# Designing a minibinder against hydrogenase maturation factor HypA

Target, HypA: MHELSLAQTLLETVEAEARRRPGAHVVTVGVRVGELSGVDPEALSFSFEALVADTALAPLALAIERCPRRHRCPRCDFTFAATDSDFACPRCGSTPTRCVGGDELELTFLEVEEP

Starting binder: RRYTIALLKNFKKDKTVYVEEIEVDEDDDFEIIVEGYMVIGDEIYPVRVKIEIEGGRARILDVEIIQ

Structure prediction before any mutation:
Amino acid sequence: MHELSLAQTLLETVEAEARRRPGAHVVTVGVRVGELSGVDPEALSFSFEALVADTALAPLALAIERCPRRHRCPRCDFTFAATDSDFACPRCGSTPTRCVGGDELELTFLEVEEP
Amino acid sequence: RRYTIALLKNFKKDKTVYVEEIEVDEDDDFEIIVEGYMVIGDEIYPVRVKIEIEGGRARILDVEIIQ
Repeated sequence: MHELSLAQTLLETVEAEARRRPGAHVVTVGVRVGELSGVDPEALSFSFEALVADTALAPLALAIERCPRRHRCPRCDFTFAATDSDFACPRCGSTPTRCVGGDELELTFLEVEEP
Repeated sequence: RRYTIALLKNFKKDKTVYVEEIEVDEDDDFEIIVEGYMVIGDEIYPVRVKIEIEGGRARILDVEIIQ
């Protein structure tokens, strides 16, 4: 997995945004991590903490939103969380359902403090 | 004082959406529409962004190119 490389990229992004805002301190970076992204949230968090500890950006927290695999029923237009073995619509039982989410890998917010 | 910057950087698609700073309190819940810009590769597009603030944290709900 490439969680360390992703954590490095996250940190670089925070540094760039902090540079644009002199005197501000970034306290939290928020990310969305989908079930289908190929990224382990615990490994990412561990890698991020290790990288932050050696920088002037500390203390800096990582907030991870875990996003489930989601499917949409073509019959009911209902969106639901699906598992790897059960894609059936919980309302009507339709077995052809379409994956519409779960591969997120995005930075979504920064929380910032100013004196 | 503390505030939230709503942005979206997709690490798989090299797409970044930038908006202006949004001042929020930790317990704020609301939606807002702001203007910003989206960068894809070397291209820059003006956008209108719908943002949900929940518990003082931002989530981009929709991005619409202005043209």

Nothing here is measured in an experiment; structures and binding effects alike are computational predictions.

## Design 1

Binder Thr4 rests against target Phe109. How does Thr4 to Ser affect the predicted favourability of binding?

It is essentially unaffected, and the starting design stays. Serine only grazes target Leu110 and Glu111, and binder Leu7 loses a backbone hydrogen bond to target Thr108. Threonine's methyl group seems dispensable.

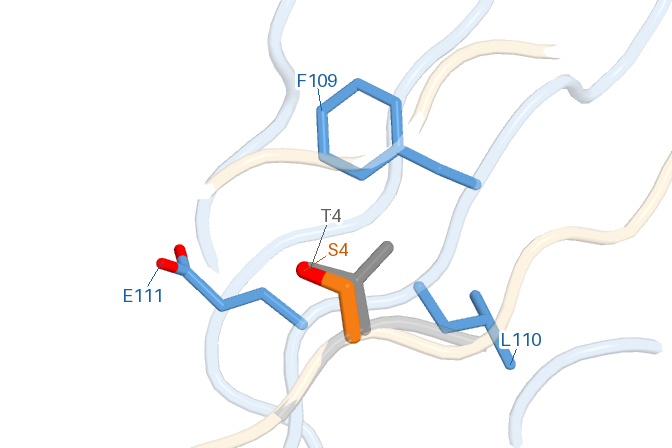
Thr4 to Ser, with the old side chain gray, the new one orange, and target Phe109, Leu110 and Glu111 blue. Here and below, any dashes link polar atoms that lie close in one sampled model; the text counts only contacts that most of the models share.

## Design 2

Binder Lys12 touches target Ser37 and Leu105 and hydrogen-bonds to the Asp103 backbone, while binder Gly56 has no steady contact. Should Lys12 to Glu with Gly56 to Leu bind worse than the best design so far?

No, predicted binding is about the same, and neither substitution is kept. Glu12 only brushes target Leu105, while Leu56 meets target Glu111. Gains and losses may cancel, or both may be small.

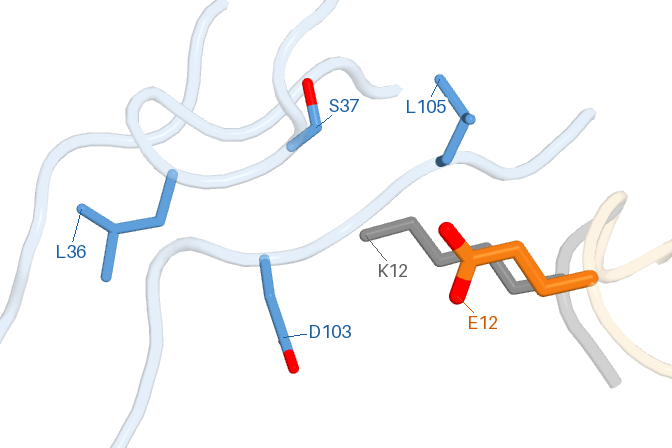
Lys12 to Glu, with target Leu36, Ser37, Asp103 and Leu105.

## Design 3

Binder Val19 and Ile53, in the second and fourth strands, make no lasting target contact. Do Val19 to Gly and Ile53 to Val together compromise binding?

They don't; they strengthen predicted binding, and both are carried forward. Neither new residue engages the target. Elsewhere, binder Leu7 gains contact with target Phe109 and binder Asn10 loses a hydrogen bond to target Glu106, which does not clearly explain the gain.

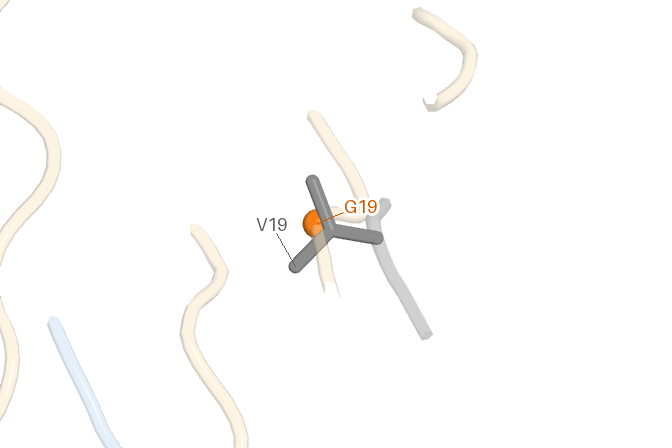
Val19 to Gly, with no target residue near enough to draw.

## Design 4

Binder Arg59, in the fifth strand, forms a salt bridge with target Glu65 but lies near the positive target Arg32. Would Arg59 to Glu leave binding unaffected?

No, binding is predicted to drop, so arginine stays. Glu59 pairs with target Arg32 instead, and binder Leu7 loses contact with target Leu110. Placing a negative charge near target Glu65 may cost more than the new pairing returns.

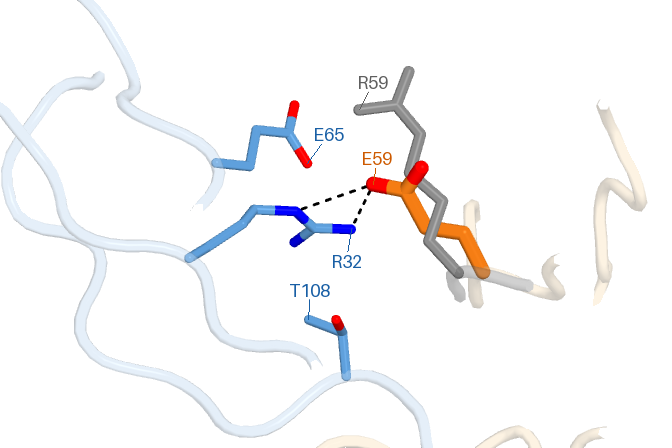
Arg59 to Glu, with target Arg32, Glu65 and Thr108.

## Design 5

Binder Arg1 and Tyr3 make backbone hydrogen bonds with target Glu114 and Val112 respectively, and both side chains engage Glu114. Binder Tyr18 skims target Glu17 and Arg20. Do Arg1 to Val, Tyr3 to Phe and Tyr18 to Glu compromise recognition?

Yes, predicted recognition is severely compromised, and all three are dropped. No reliable bound arrangement emerges. Removing both a salt bridge and a hydrogen bond to target Glu114 is a plausible cause, though no single substitution can be blamed.

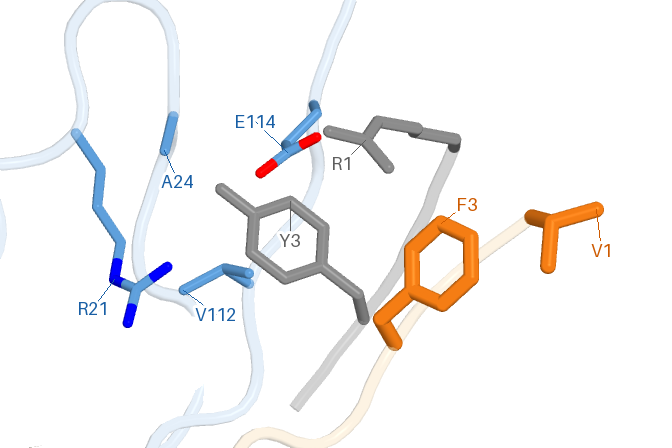
Tyr3 to Phe and Arg1 to Val, with target Arg21, Ala24, Val112 and Glu114.

## Design 6

Binder Leu8 touches target Glu106, and the binder's loop residue Phe11 nestles among target residues including Leu6, Leu10, Leu105 and Leu107. How do Leu8 to Met and Phe11 to Val affect the favourability of binding?

It is predicted to go down, and neither is kept. Met8 preserves its contact, but Val11 no longer reaches target Met1, Leu10 or Leu107. Valine may be too short for this hydrophobic patch, although methionine could also contribute.

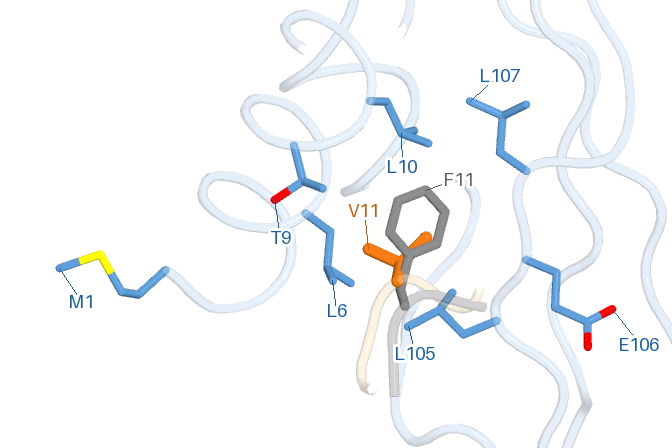
Phe11 to Val, with target Met1, Leu6, Leu10, Leu105 and Leu107.

## Design 7

Binder Lys12 touches target Leu105 and hydrogen-bonds to the target Asp103 backbone. Should Lys12 to Glu alone bind worse than the best design so far?

No, it is expected to bind about equally, and lysine stays. Glutamate gives up the hydrogen bond and only grazes target Leu105, suggesting that these loop contacts contribute little.

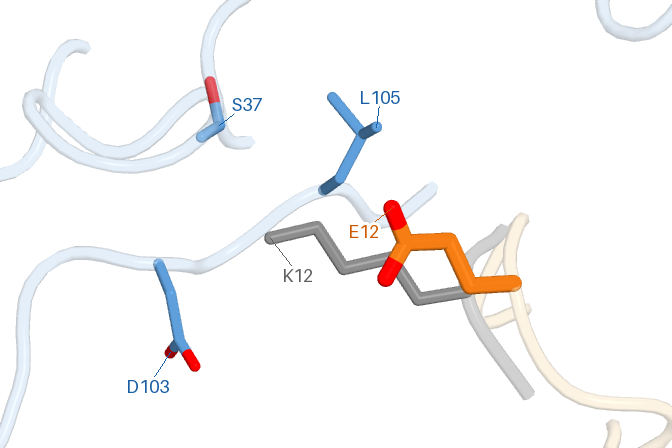
Lys12 to Glu, with target Ser37, Asp103 and Leu105.

## Design 8

Binder Ile5, in the first strand, lies against target Arg21, Leu110 and Val112. Does Ile5 to Val compromise binding?

It doesn't; modelled binding strengthens, and valine is carried forward. Val5 loses target Val112 but keeps the other contacts and its backbone hydrogen bond with Leu110. Binder Lys9 now meets target Thr13, so the smaller side chain may let the strand settle differently.

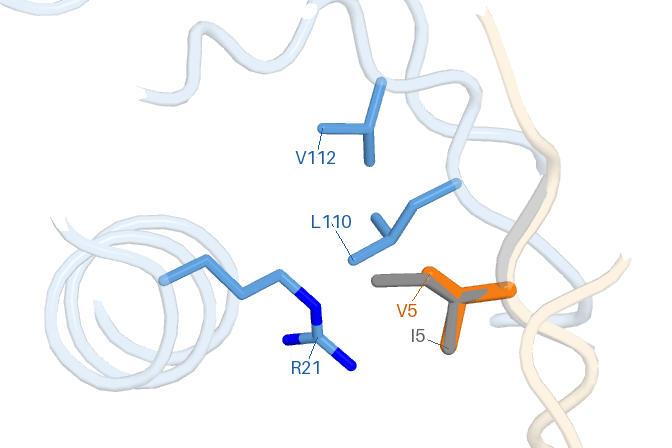
Ile5 to Val, with target Arg21, Leu110 and Val112.

## Design 9

Binder Lys12 contacts target Asp103 and Leu105, and binder Gly56 skims target Glu111. Binder Arg57 lies across target Phe109 and forms a salt bridge with Glu111. Would Lys12 to Ile, Gly56 to Tyr and Arg57 to Val leave binding unaffected?

No, predicted binding drops sharply, and the set is discarded. The binder cannot be placed with confidence. Valine cannot replace arginine's charge or reach, a likely factor that this combination does not isolate.

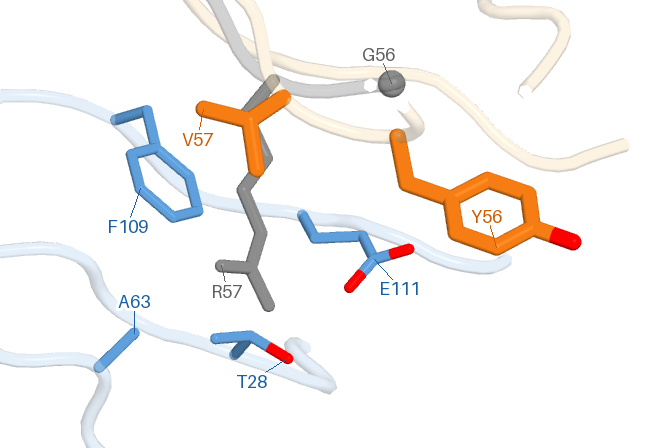
Arg57 to Val and Gly56 to Tyr, with target Thr28, Ala63, Phe109 and Glu111.

## Design 10

Binder Arg57 engages target Phe109 and Glu111, while binder Arg59 now only brushes target Glu65. Do Arg57 to Asp and Arg59 to Asn compromise recognition?

Yes, computed recognition suffers greatly, and both arginines stay. There is no dependable complex to inspect, but the pair removes two positive charges facing target glutamates, and aspartate may repel Glu111.

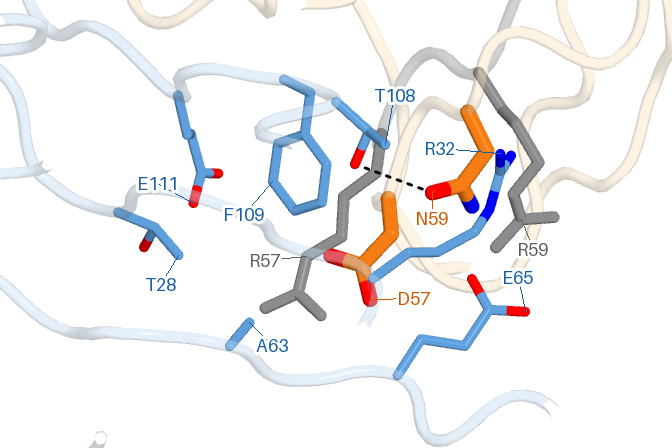
Arg57 to Asp and Arg59 to Asn, with target Arg32, Glu65, Phe109 and Glu111.

## Design 11

Binder Ala58 lightly touches target Thr108 and Phe109. What does Ala58 to Thr do to the favourability of binding?

It goes down in the prediction, so alanine stays. Threonine makes no firmer contact, while binder Thr4 loses its hydrogen bond to target Leu110 and binder Val5 and Leu7 lose some packing. The branched side chain may nudge the first strand out of position.

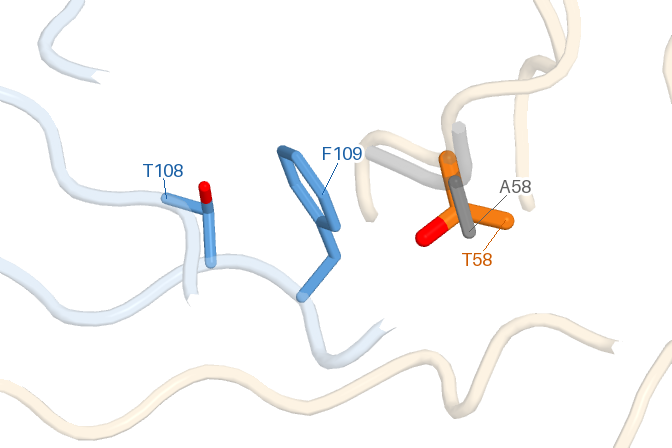
Ala58 to Thr, with target Thr108 and Phe109.

## Design 12

Binder Gly56 sits in a loop, just within reach of target Glu111. Should Gly56 to Leu bind worse than the best design so far?

Yes, it is predicted to bind worse, and glycine stays. Leucine leans on target Glu111, but binder Arg57 loses its salt bridge there. Design 2 tolerates the same substitution without that loss, so the cost may depend on disrupting this bridge.

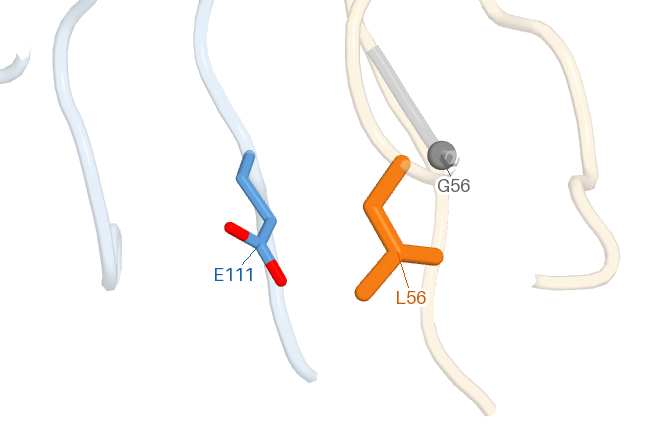
Gly56 to Leu, with target Glu111.

## Design 13

Binder Arg57 both covers target Phe109 and pairs with target Glu111. Does Arg57 to Tyr compromise binding?

Yes, predicted binding is compromised, and arginine stays. Tyrosine touches both residues but cannot form the salt bridge, and binder Thr4 loses its hydrogen bond to target Leu110. Packing alone appears insufficient here.

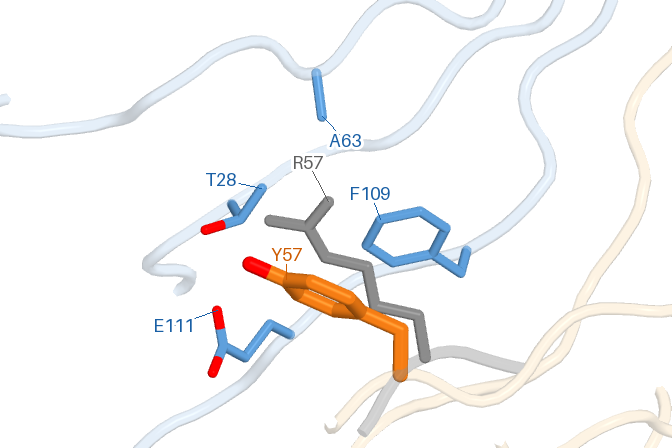
Arg57 to Tyr, with target Thr28, Ala63, Phe109 and Glu111.

## Design 14

Binder Phe11 contacts Leu6, Thr9 and Leu10 on a target helix and Leu105, Glu106 and Leu107 on a target strand. Is it true that Phe11 to Leu leaves binding unaffected?

No, binding is predicted to rise, and leucine is carried forward. It gives up target Thr9 and Leu107 but keeps the rest, including a backbone hydrogen bond with Leu105. Leucine may fit more comfortably than a rigid ring while still reaching target Leu10, which valine misses.

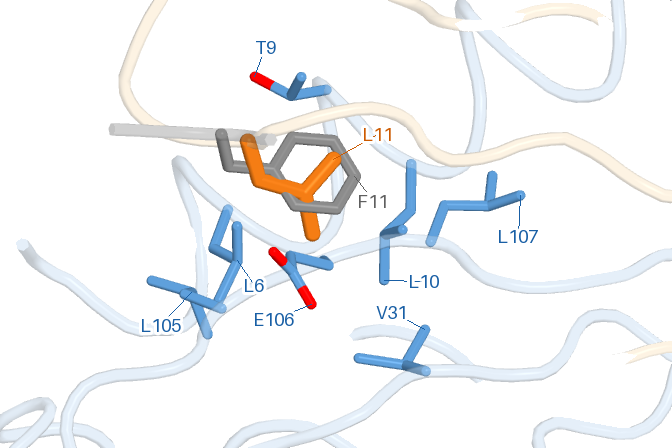
Phe11 to Leu, with target Leu6, Thr9, Leu10, Leu105 and Leu107.

## Design 15

Binder Arg57 still spans target Phe109 and Glu111. Does Arg57 to Ala compromise recognition?

Yes, predicted recognition is far poorer, and the substitution is rejected. Alanine retains only target Phe109, and binder Thr4 and Val5 lose contacts with target Leu110. Tyrosine's milder penalty suggests that reach matters as well as charge.

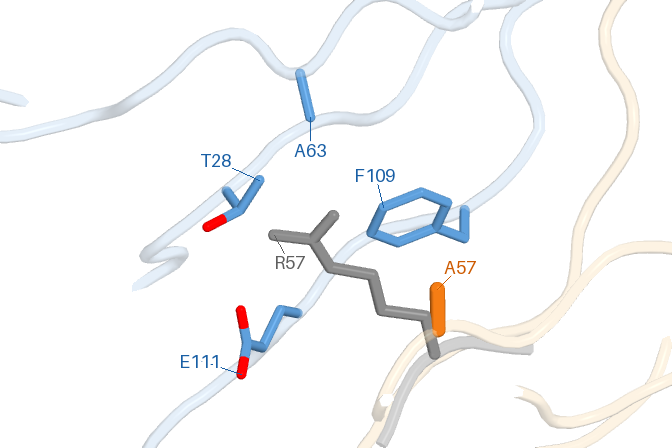
Arg57 to Ala, with target Thr28, Ala63, Phe109 and Glu111.

## Design 16

In the binder's first strand, Thr4 hydrogen-bonds to the target Leu110 backbone, Val5 touches target Arg21 and Leu110, and Leu7 touches target Leu107 and Phe109. How do Thr4 to Ser, Val5 to Ile and Leu7 to Ile affect the favourability of binding?

It is predicted to go up, and all three are carried forward. Those contacts persist, Ile5 regains target Val112, and binder Arg59 trades its salt bridge with target Glu65 for contact with Phe109. Credit cannot be assigned to one substitution, and since Design 8 favours valine, the preference at position 5 may depend on its neighbours.

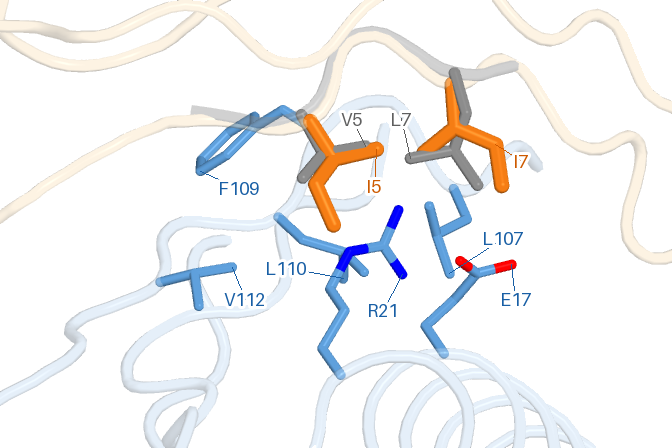
Val5 to Ile and Leu7 to Ile, with target Arg21, Leu107, Phe109, Leu110 and Val112.

## Design 17

Binder Tyr3 rests against target Arg21, Val112 and Glu114, hydrogen-bonding to the last. Should Tyr3 to Arg bind worse than the best design so far?

Yes, modelled binding is worse, so tyrosine stays. Arginine gains a salt bridge with target Glu114 but sits near target Arg21, and binder Ile5 loses target Val112. Repulsion and poorer packing probably outweigh the bridge.

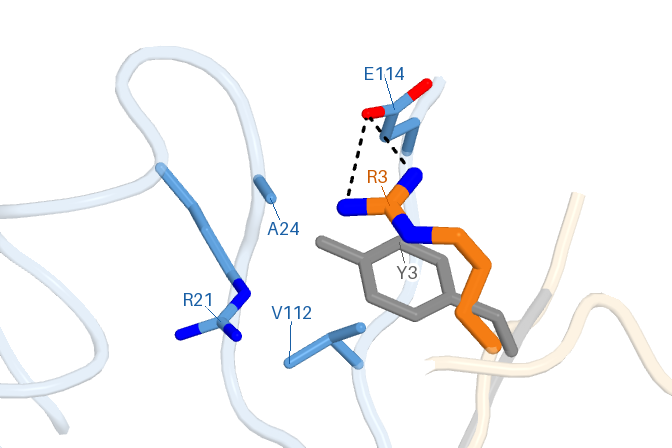
Tyr3 to Arg, with target Arg21, Ala24, Val112 and Glu114.

## Design 18

Binder Arg1 forms a salt bridge with target Glu114. Binder Asn10 grazes target Leu105 and Glu106, and binder Ala58 skims target Thr108 and Phe109. Do Arg1 to His, Asn10 to Tyr and Ala58 to Trp compromise binding?

Yes, predicted binding is heavily compromised, and none is kept. His1 retains only its backbone hydrogen bond, Tyr10 meets target Glu106, and Trp58 gains nothing. Binder Ser4, Arg57 and Arg59 all lose contacts. The missing salt bridge and the bulk at position 58 may both contribute.

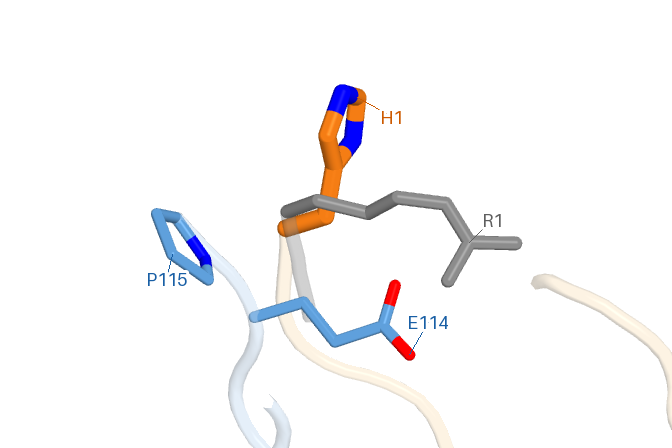
Arg1 to His, with target Glu114 and Pro115.

## Design 19

Binder Ser4 hydrogen-bonds to the backbone of target Leu110. Would Ser4 to Ala leave binding unaffected?

No, predicted binding falls steeply, and serine stays. Alanine cannot make that bond and only brushes target Leu110 and Glu111, while binder Arg59 loses target Phe109. Because serine and threonine both serve here, their shared hydroxyl is probably what matters.

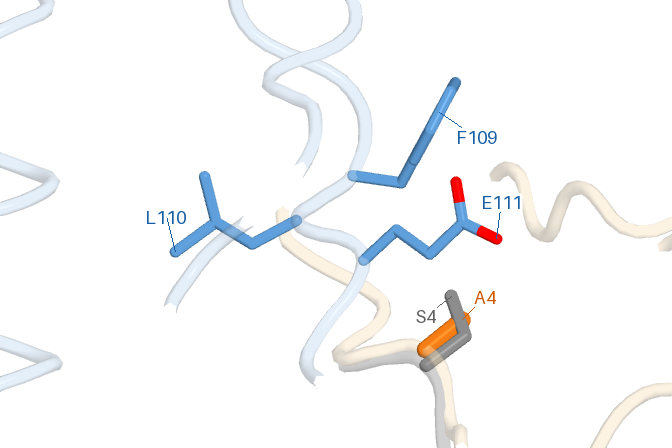
Ser4 to Ala, with target Phe109, Leu110 and Glu111.

## What HypA wants from a binder

Design 16 is the best overall and is predicted to bind far better than the start. It carries Thr4 to Ser, Leu7 to Ile, Phe11 to Leu, Val19 to Gly and Ile53 to Val.

Final binder: RRYSIAILKNLKKDKTVYGEEIEVDEDDDFEIIVEGYMVIGDEIYPVRVKIEVEGGRARILDVEIIQ

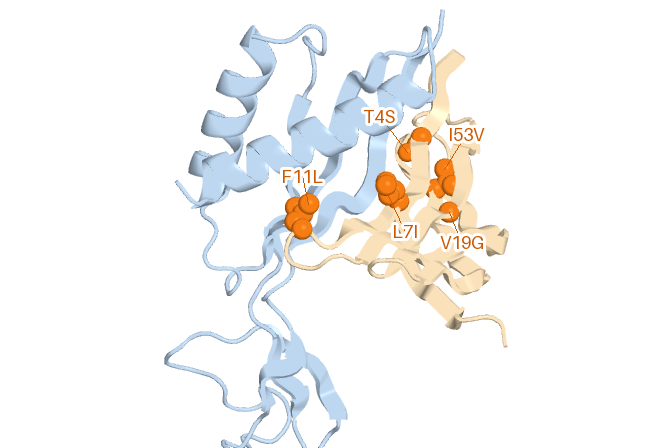
The final complex, with the target pale blue, the binder pale orange, and side chains that differ from the start as orange spheres.

The predictions favour a binder whose first strand and following loop pair, backbone to backbone, with the target between Leu105 and Glu114. Along that binder strand they favour arginine at 1 and tyrosine at 3 for target Glu114, a small hydroxyl side chain at 4 for the target Leu110 backbone, and branched hydrophobic residues at 5 and 7. At binder position 11, leucine suits the target's leucine-rich patch, while position 12 is more forgiving.

On the binder's fifth strand, they favour arginine at 57 against target Phe109 and Glu111, flanked by small residues at 56 and 58. They disfavour bulk at those flanks, loss of charge or reach at 57, a negative charge at 59, a positive charge at 3, and removal of the hydroxyl at 4.